The target is a CYTH domain-containing protein from Oscillatoriales.

Target sequence: MQTLLTLEVRWFESGKIPQVIEKWFTTACPGELSRGVEEREDQYFYTPGCECLNLKLREGKLELKWRQTQLEIDSFQDSNWQGRVERWLKWSYQDSISENLIQLLGTGDQPIVKIGKKRRQRYYQDVECELTQLTFDQYQSWWSLGFEMEETQTLGRTHFQEVVSKMIKSYPETAFDIVNSNAYPSWLLEQVFSSHLQDKSNY

Starting nanobody, numbered sequentially rather than by an antibody scheme: QVQLVETGGGLVQPGGSLRLSCTASGFTFSDAITTWYRQAPGKQRELVAVIEPGDGRTNYTDSVRGRFTISRDNTKNMVYLQMNSLKPEDTAVYYCNVLPLDSWGQGTQVTVSS

A model of the two together, with the target as the first chain:
Amino acid sequence: MQTLLTLEVRWFESGKIPQVIEKWFTTACPGELSRGVEEREDQYFYTPGCECLNLKLREGKLELKWRQTQLEIDSFQDSNWQGRVERWLKWSYQDSISENLIQLLGTGDQPIVKIGKKRRQRYYQDVECELTQLTFDQYQSWWSLGFEMEETQTLGRTHFQEVVSKMIKSYPETAFDIVNSNAYPSWLLEQVFSSHLQDKSNY
Amino acid sequence: QVQLVETGGGLVQPGGSLRLSCTASGFTFSDAITTWYRQAPGKQRELVAVIEPGDGRTNYTDSVRGRFTISRDNTKNMVYLQMNSLKPEDTAVYYCNVLPLDSWGQGTQVTVSS
Repeated sequence: MQTLLTLEVRWFESGKIPQVIEKWFTTACPGELSRGVEEREDQYFYTPGCECLNLKLREGKLELKWRQTQLEIDSFQDSNWQGRVERWLKWSYQDSISENLIQLLGTGDQPIVKIGKKRRQRYYQDVECELTQLTFDQYQSWWSLGFEMEETQTLGRTHFQEVVSKMIKSYPETAFDIVNSNAYPSWLLEQVFSSHLQDKSNY
Repeated sequence: QVQLVETGGGLVQPGGSLRLSCTASGFTFSDAITTWYRQAPGKQRELVAVIEPGDGRTNYTDSVRGRFTISRDNTKNMVYLQMNSLKPEDTAVYYCNVLPLDSWGQGTQVTVSS
């Protein structure tokens, strides 16, 4: 099992990534751009009554993300931006354990949703920025802009805030507000699982 | 059908200790990711501790690390949360759960008050 402690902030918006934002991300945003679009499908499991836990299956590997701390709302040195910085712990299970857990999870009545992801990444001064197109339920489209950084003794909240501030400085559209700021568990609960639970709430 | 029952809560002074117990019907804890959660009045439920199946590796939220210990007794099919050096901020209803369970038990109240 591998563990990683991170600081994260993320926003979600319905629809497709606007072309102007994709152009900003591929041309003007600072940092090293990843080699192209990464395409993946993640399966998310319902985590009962808890927005602090995210359980997902990616390419046969099980990952558990667990919110350690929800920090204050941050403007990233720009009063038009508002996002909630959170501290997360990610547990990645070894393949043998993941196979056993996958079999157990596959026998339950729990809602499982598949999220298609097409993402680009930038890496700048220890911070990874992700621009992701999300698809689910065949026709639903959302997108997200997320920032994350491994937290260490020398890399903490102040560094994260300063770098995110630099990366969003040239953002070409209306700044994201706190109402768009979620982690995946909260977004899944509000937009994905609640629809599935309502459809499957018969006995 | 899986059912989980939490016991061991109570009133305790700051600095005191409590041991919570989780019992289950319908499955074996050594096969599941088992978790302890807590919910304080007016707050969302938060994850406190996790024990993985198999070799039983554990992890904790920062506010309890070093004070709380999750453990599993495979012989009795039970999971515990040992809570030491309790603080008023630990006051909450505590729940155990297993992933991916879709229901909650009643929980057990822990109150830390002078």

Every structure and effect on binding described here is a computed estimate, presumably a sensible one, and none has been measured.

The first round makes the binder edits Pro53Ile/Leu99Trp, and predicted binding stays about the same. In CDR2, Pro53 only grazes target Ile97, whereas isoleucine lies against Tyr93, Ile97 and Leu101. In CDR3, tryptophan keeps the leucine's contact with target Leu53 and adds Thr47 and Leu55. Losses elsewhere, including the hydrogen bond from binder Arg65 to target Gln68, may offset this extra nonpolar contact. Neither edit is kept.

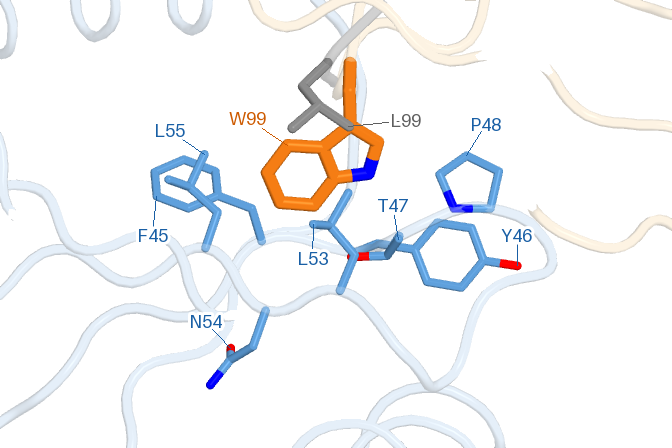
Leu99Trp near target Thr47, Leu53 and Leu55, with the old side chain in gray, the new one in orange and target residues in blue. Dashes in these pictures mark polar contacts in a single prediction; only those that persist from model to model count as bonds in the text.

The pair Glu52Trp/Asp102Asn is predicted to diminish binding. In the starting design, Glu52 rests against target Trp91 and Tyr93, and Asp102 against target Gln110. An indole might seem a good partner for two aromatic rings, but the variant cannot be placed reliably, so no new contacts explain the result. The starting design stays.

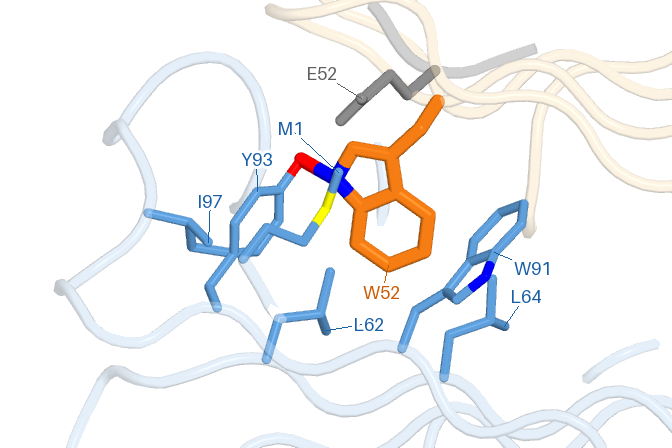
Glu52Trp beside target Met1, Trp91 and Tyr93.

With Asn97Tyr/Leu101Ile, computed binding goes up. Asn97 has no stable partner, while tyrosine reaches target Pro48, a ring-against-ring pairing common in proteins. Binder position 101 trades a backbone hydrogen bond to target Gln110 for contact with Leu104 on the target's helix, and binder Pro100 gains the nearby target Leu101. Added hydrophobic contact from either edit could be responsible. This becomes the best design so far.

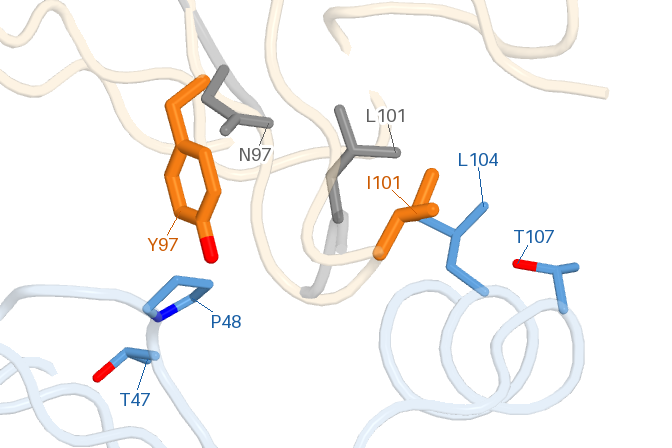
Asn97Tyr/Leu101Ile near target Pro48 and Leu104, with the old binder laid onto the new pose.

Round four, Ile33Val/Asn59Ser, is expected to give a weaker binder. Ile33 in CDR1 sits among target Leu64, Tyr93 and Leu101, while Asn59 touches target Trp66 and Leu89 and hydrogen-bonds to Gln68. Both replacements are shorter and may fail to reach these partners, though the modelled complex is too uncertain to show it. The edits are dropped.

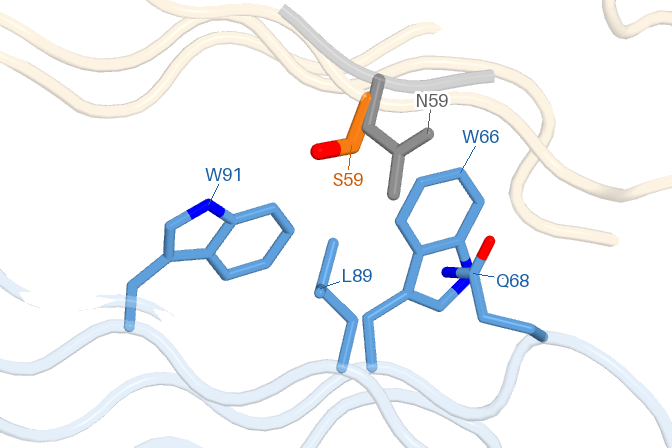
Asn59Ser with target Trp66, Gln68, Leu89 and Trp91.

Computed binding goes down with Pro100Phe/Ile101Thr. Pro100 lies along the target's helix at Leu101, Leu104 and Leu105, with a backbone hydrogen bond to target Gln110, and binder Ile101 also meets Leu104. The edits remove a backbone constraint and put a hydroxyl at a nonpolar contact. Without a dependable pose, neither can be singled out, and the pair is set aside.

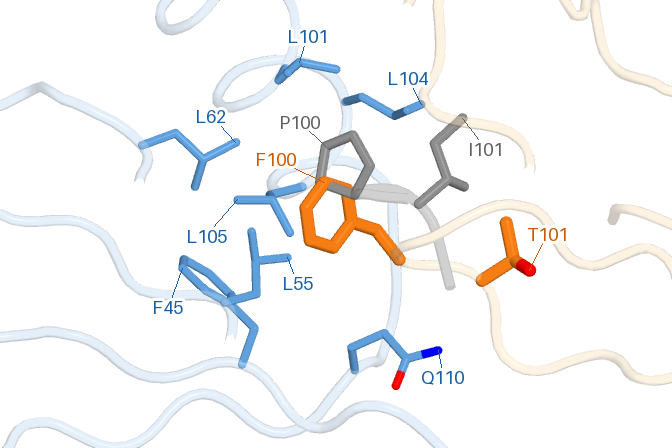
Pro100Phe/Ile101Thr among target Phe45, Leu101, Leu104 and Leu105.

Next comes Ile33Met/Pro100Leu, which is predicted to diminish binding and is not kept. The two original residues share target Leu101 as a partner, and both replacements remain hydrophobic but are more flexible. Shape or rigidity may therefore matter as well as oiliness, although the variant has no reliable placement against which to check this.

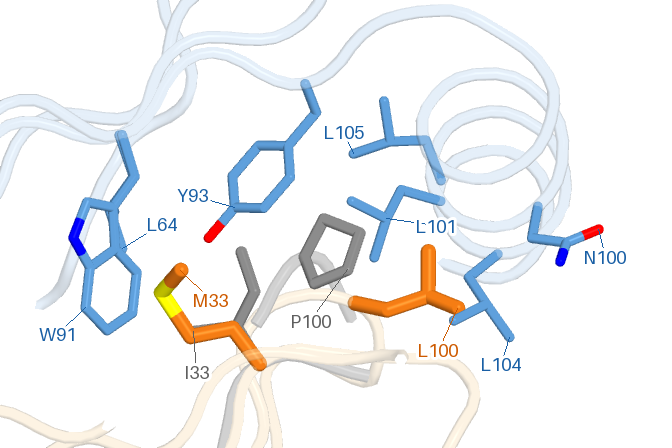
Ile33Met/Pro100Leu near target Leu64, Tyr93, Leu101 and Leu105, with the variant laid onto the earlier design's pose.

In round seven, Leu99Ile/Asp102Gly is predicted to boost binding. Leu99 touches target Leu53, while isoleucine, branching closer to the backbone, meets both Leu53 and Leu55 on the same strand. Gly102 gives up the aspartate's contacts with target Pro48 and Gln110 and instead bonds to Gln110 through its backbone. Binder Ile33 also gains target Leu55, suggesting a closer fit against the strand's leucines. Both edits are carried forward.

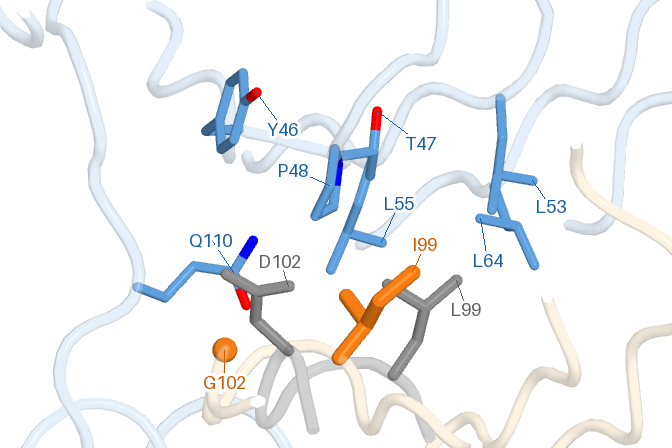
Leu99Ile/Asp102Gly with target Pro48, Leu53, Leu55 and Gln110.

The Phe27Trp/Pro100Asn variant is expected to be a much weaker binder. Phe27 only brushes target Leu104, but Pro100 is by now surrounded by target Phe45, Leu101, Leu104 and Leu105. Those side chains offer an amide no hydrogen bonds to replace the ones it makes with water. That is a plausible cost, though the pose is unresolved and the bulkier tryptophan may contribute. Both edits are discarded.

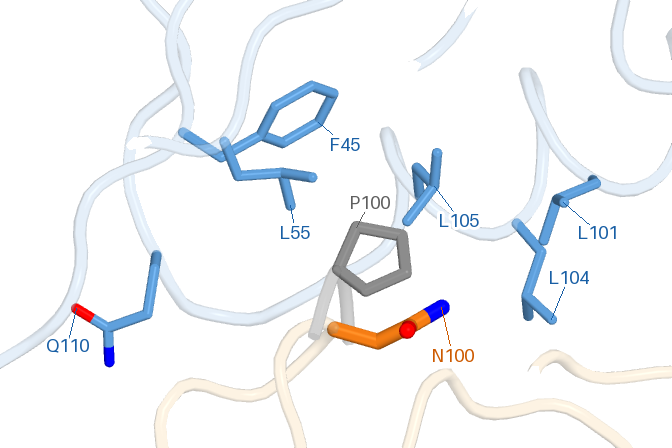
Pro100Asn among target Phe45, Leu101, Leu104 and Leu105.

Arg57Trp/Asn59Tyr puts two aromatic residues into CDR2, and computed binding falls. Trp57 stays against target Met1 and Trp91 and touches Thr3, but lacks the arginine's hydrogen bond to it. Tyr59 leaves target Trp66 and Trp91 for Leu89 and a hydrogen bond to Gln68. The binder shifts, and its Leu47 loses target Cys50 and Cys52, so the larger rings may be accommodated at the expense of other contacts. The best design so far is unchanged.

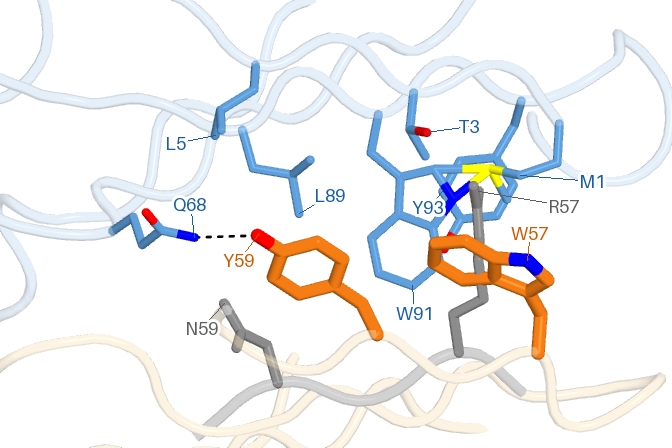
Arg57Trp/Asn59Tyr beside target Met1, Thr3, Gln68, Leu89 and Trp91.

Round ten brings Val50Pro/Tyr97Asn, and the result is expected to be a stronger binder. Proline touches the same target rings as valine, Trp66 and Trp91, while the restored Asn97 gives up target Pro48, so the local contacts do not explain the gain. A shift in pose may: framework Tyr37 now hydrogen-bonds to target Trp66 and touches Cys52, and binder Ile33 gains target Trp66 while losing Leu55. Both edits enter the best design so far.

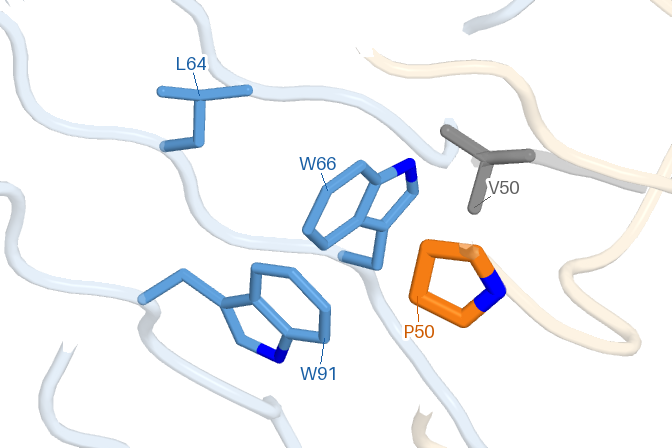
Val50Pro next to target Leu64, Trp66 and Trp91.

Computed binding drops sharply with Ile33Arg/Asn59Met. Ile33 is nestled against target Trp66, Tyr93 and Leu101, and Asn59 against target Leu89 and Trp91. A long, charged arginine would probably be costly to bury in the first of these patches, but no trustworthy pose emerges to separate its effect from the methionine's. Neither is retained.

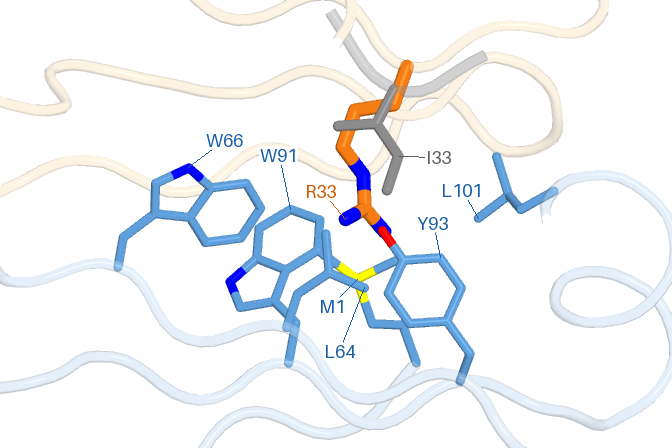
Ile33Arg near target Trp66, Tyr93 and Leu101, with the variant laid onto the earlier design's pose.

Arg57Lys/Ile99Leu is predicted to diminish binding. Position 57 stays at the margin, where lysine touches target Met1 and arginine skims Met1 and Trp91. Position 99 changes more: isoleucine reaches target Leu53, Leu55, Leu64 and Trp66, whereas leucine keeps only Leu64. The two are isomers, which suggests that the position of the branch matters here. The pair is dropped.

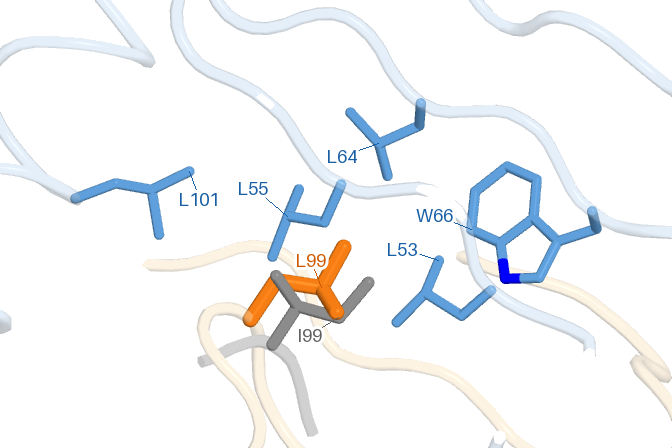
Ile99Leu with target Leu53, Leu55, Leu64 and Trp66.

In round thirteen, Arg57Ser/Pro100Ala sends computed binding far down. Serine still touches target Met1, but alanine leaves the proline's helix partners, target Leu104 and Leu105, for Thr47. The hydrogen bond from binder Tyr37 to target Trp66 also disappears. A small, less constrained residue at 100 may hold CDR3 poorly against the helix, and the edits go no further.

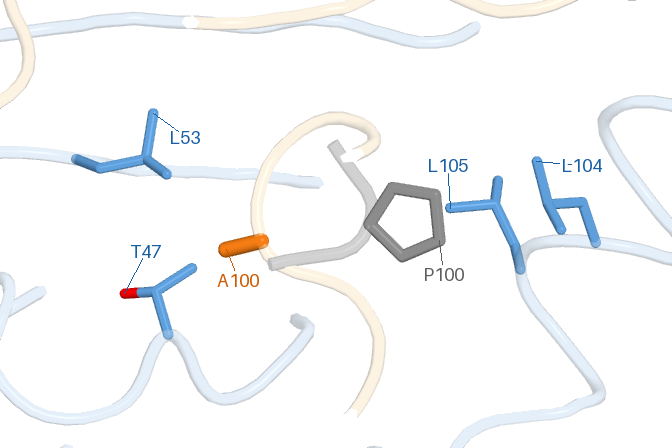
Pro100Ala near target Thr47, Leu104 and Leu105.

With Asp31Glu/Ile101Pro, a far weaker binder is expected. Asp31 has only glancing contacts, while glutamate hydrogen-bonds to target Ser98 and lies against Leu101. Binder Ile101 touches target Thr47, Pro48 and Leu53 and bonds through its backbone to Gln110; proline, which has no backbone NH, meets only target Leu104. The binder adopts a different pose, in which the new hydrogen bonds apparently do not repay the losses. Neither edit is adopted.

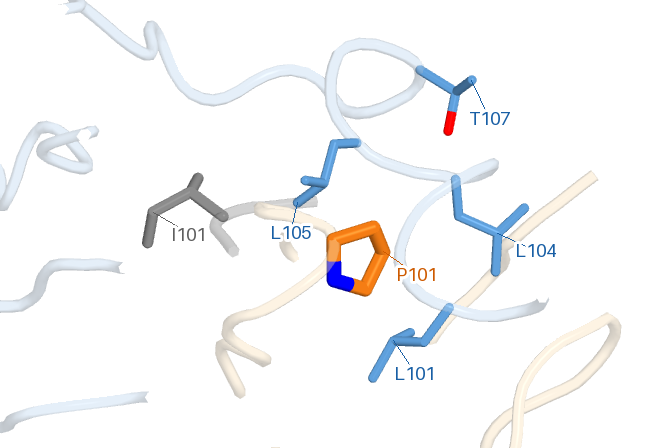
Ile101Pro beside target Leu101, Leu104 and Leu105, with the old binder laid onto the new pose.

Asp55Tyr/Ile101Leu lowers computed binding and is also left behind. Binder position 55 makes no lasting contact as either aspartate or tyrosine. Leucine at 101 loses the isoleucine's hold on target Thr47, Pro48, Leu53 and Gln110 and finds no steady replacement. That makes it the likelier cause, and again points to side-chain shape.

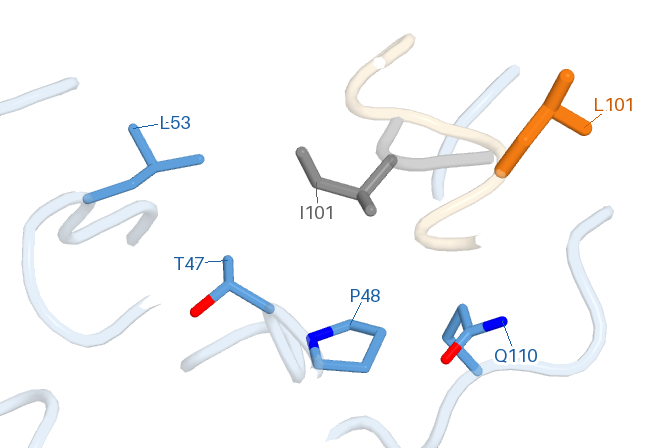
Ile101Leu with target Thr47, Pro48, Leu53 and Gln110.

Round sixteen, Asn59Asp/Pro100Phe, is predicted to boost binding. Aspartate keeps the asparagine's partners, target Leu89 and Trp91. Where proline touches target Leu104 and Leu105, phenylalanine spans Phe45, Leu55 and Leu62 on the strands and Leu101 and Leu105 on the helix, plausibly filling a hydrophobic pocket between them. The same edit accompanies a predicted loss in round five, so its partner edit or the surrounding design seems to matter. Both edits are kept.

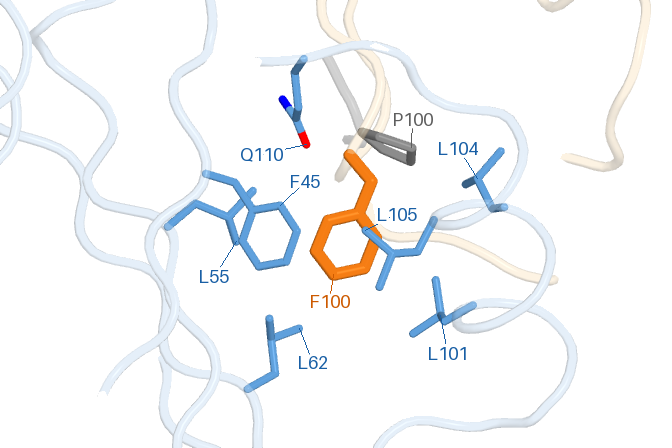
Pro100Phe among target Phe45, Leu55, Leu62, Leu101 and Leu105.

Pro50Arg/Ile99Leu is predicted to diminish binding greatly. Pro50 sits against target Trp66 and Trp91, and Ile99 against target Leu55, Leu62 and Leu64. Arginine can stack on tryptophan, but it may be too long and polar for a site that accepts valine and proline, and leucine at 99 may add to the cost. The variant's placement is too uncertain to tell, and it is set aside.

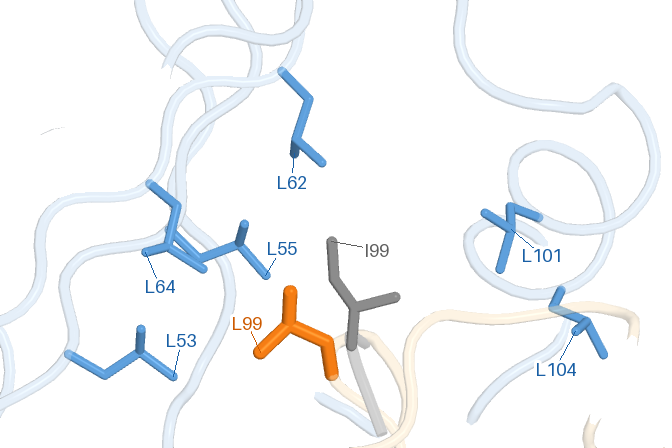
Ile99Leu near target Leu55, Leu62 and Leu64.

The best design overall is that of round sixteen, which differs from the start by Val50Pro/Asn59Asp/Leu99Ile/Pro100Phe/Leu101Ile/Asp102Gly. It is expected to be a far stronger binder than the starting nanobody, and its interface is modelled with confidence.

Final sequence: QVQLVETGGGLVQPGGSLRLSCTASGFTFSDAITTWYRQAPGKQRELVAPIEPGDGRTDYTDSVRGRFTISRDNTKNMVYLQMNSLKPEDTAVYYCNVIFIGSWGQGTQVTVSS

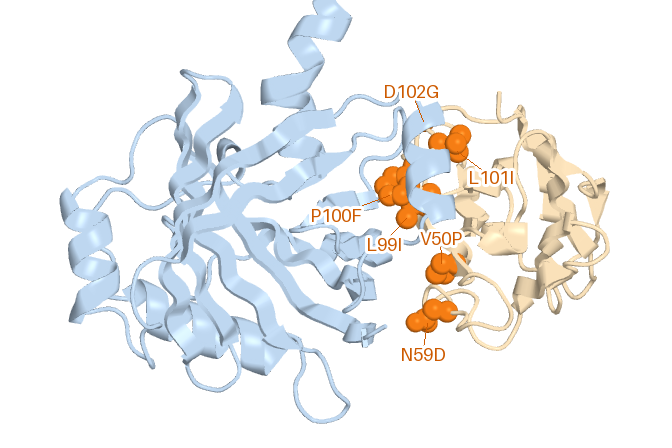
The whole final complex, with the target in pale blue, the binder in pale orange and the side chains that differ from the start as orange spheres.

The predictions favor a binder that fits well-shaped hydrophobic side chains against the target's leucine-rich strands and helix. Since the edits come in pairs, preferences at single positions are inferences. In CDR3, they point to isoleucine at 99 against target Leu55, Leu62 and Leu64, phenylalanine at 100 bridging strands and helix, and isoleucine at 101 beside target Leu104, followed by glycine at 102.

Around the target's aromatic Trp66, Trp91 and Tyr93, the favored binder residues are a compact, nonpolar Ile33 and Pro50, with Glu52 hydrogen-bonding to target Tyr93 and a short Asp59 beside target Leu89 and Trp91. The framework adds hydrogen bonds from Tyr37 to target Trp66, from Gln44 to target Arg67 and from Trp104 to the backbone of target Pro48.

The predictions argue against arginine at binder positions 33 and 50, asparagine or alanine at 100, proline or threonine at 101, leucine in place of either CDR3 isoleucine, and large aromatics at 52, 57 and 59. Added bulk alone does not reliably raise computed binding, and a residue disfavored in one setting can be worth another try once its neighbors have changed.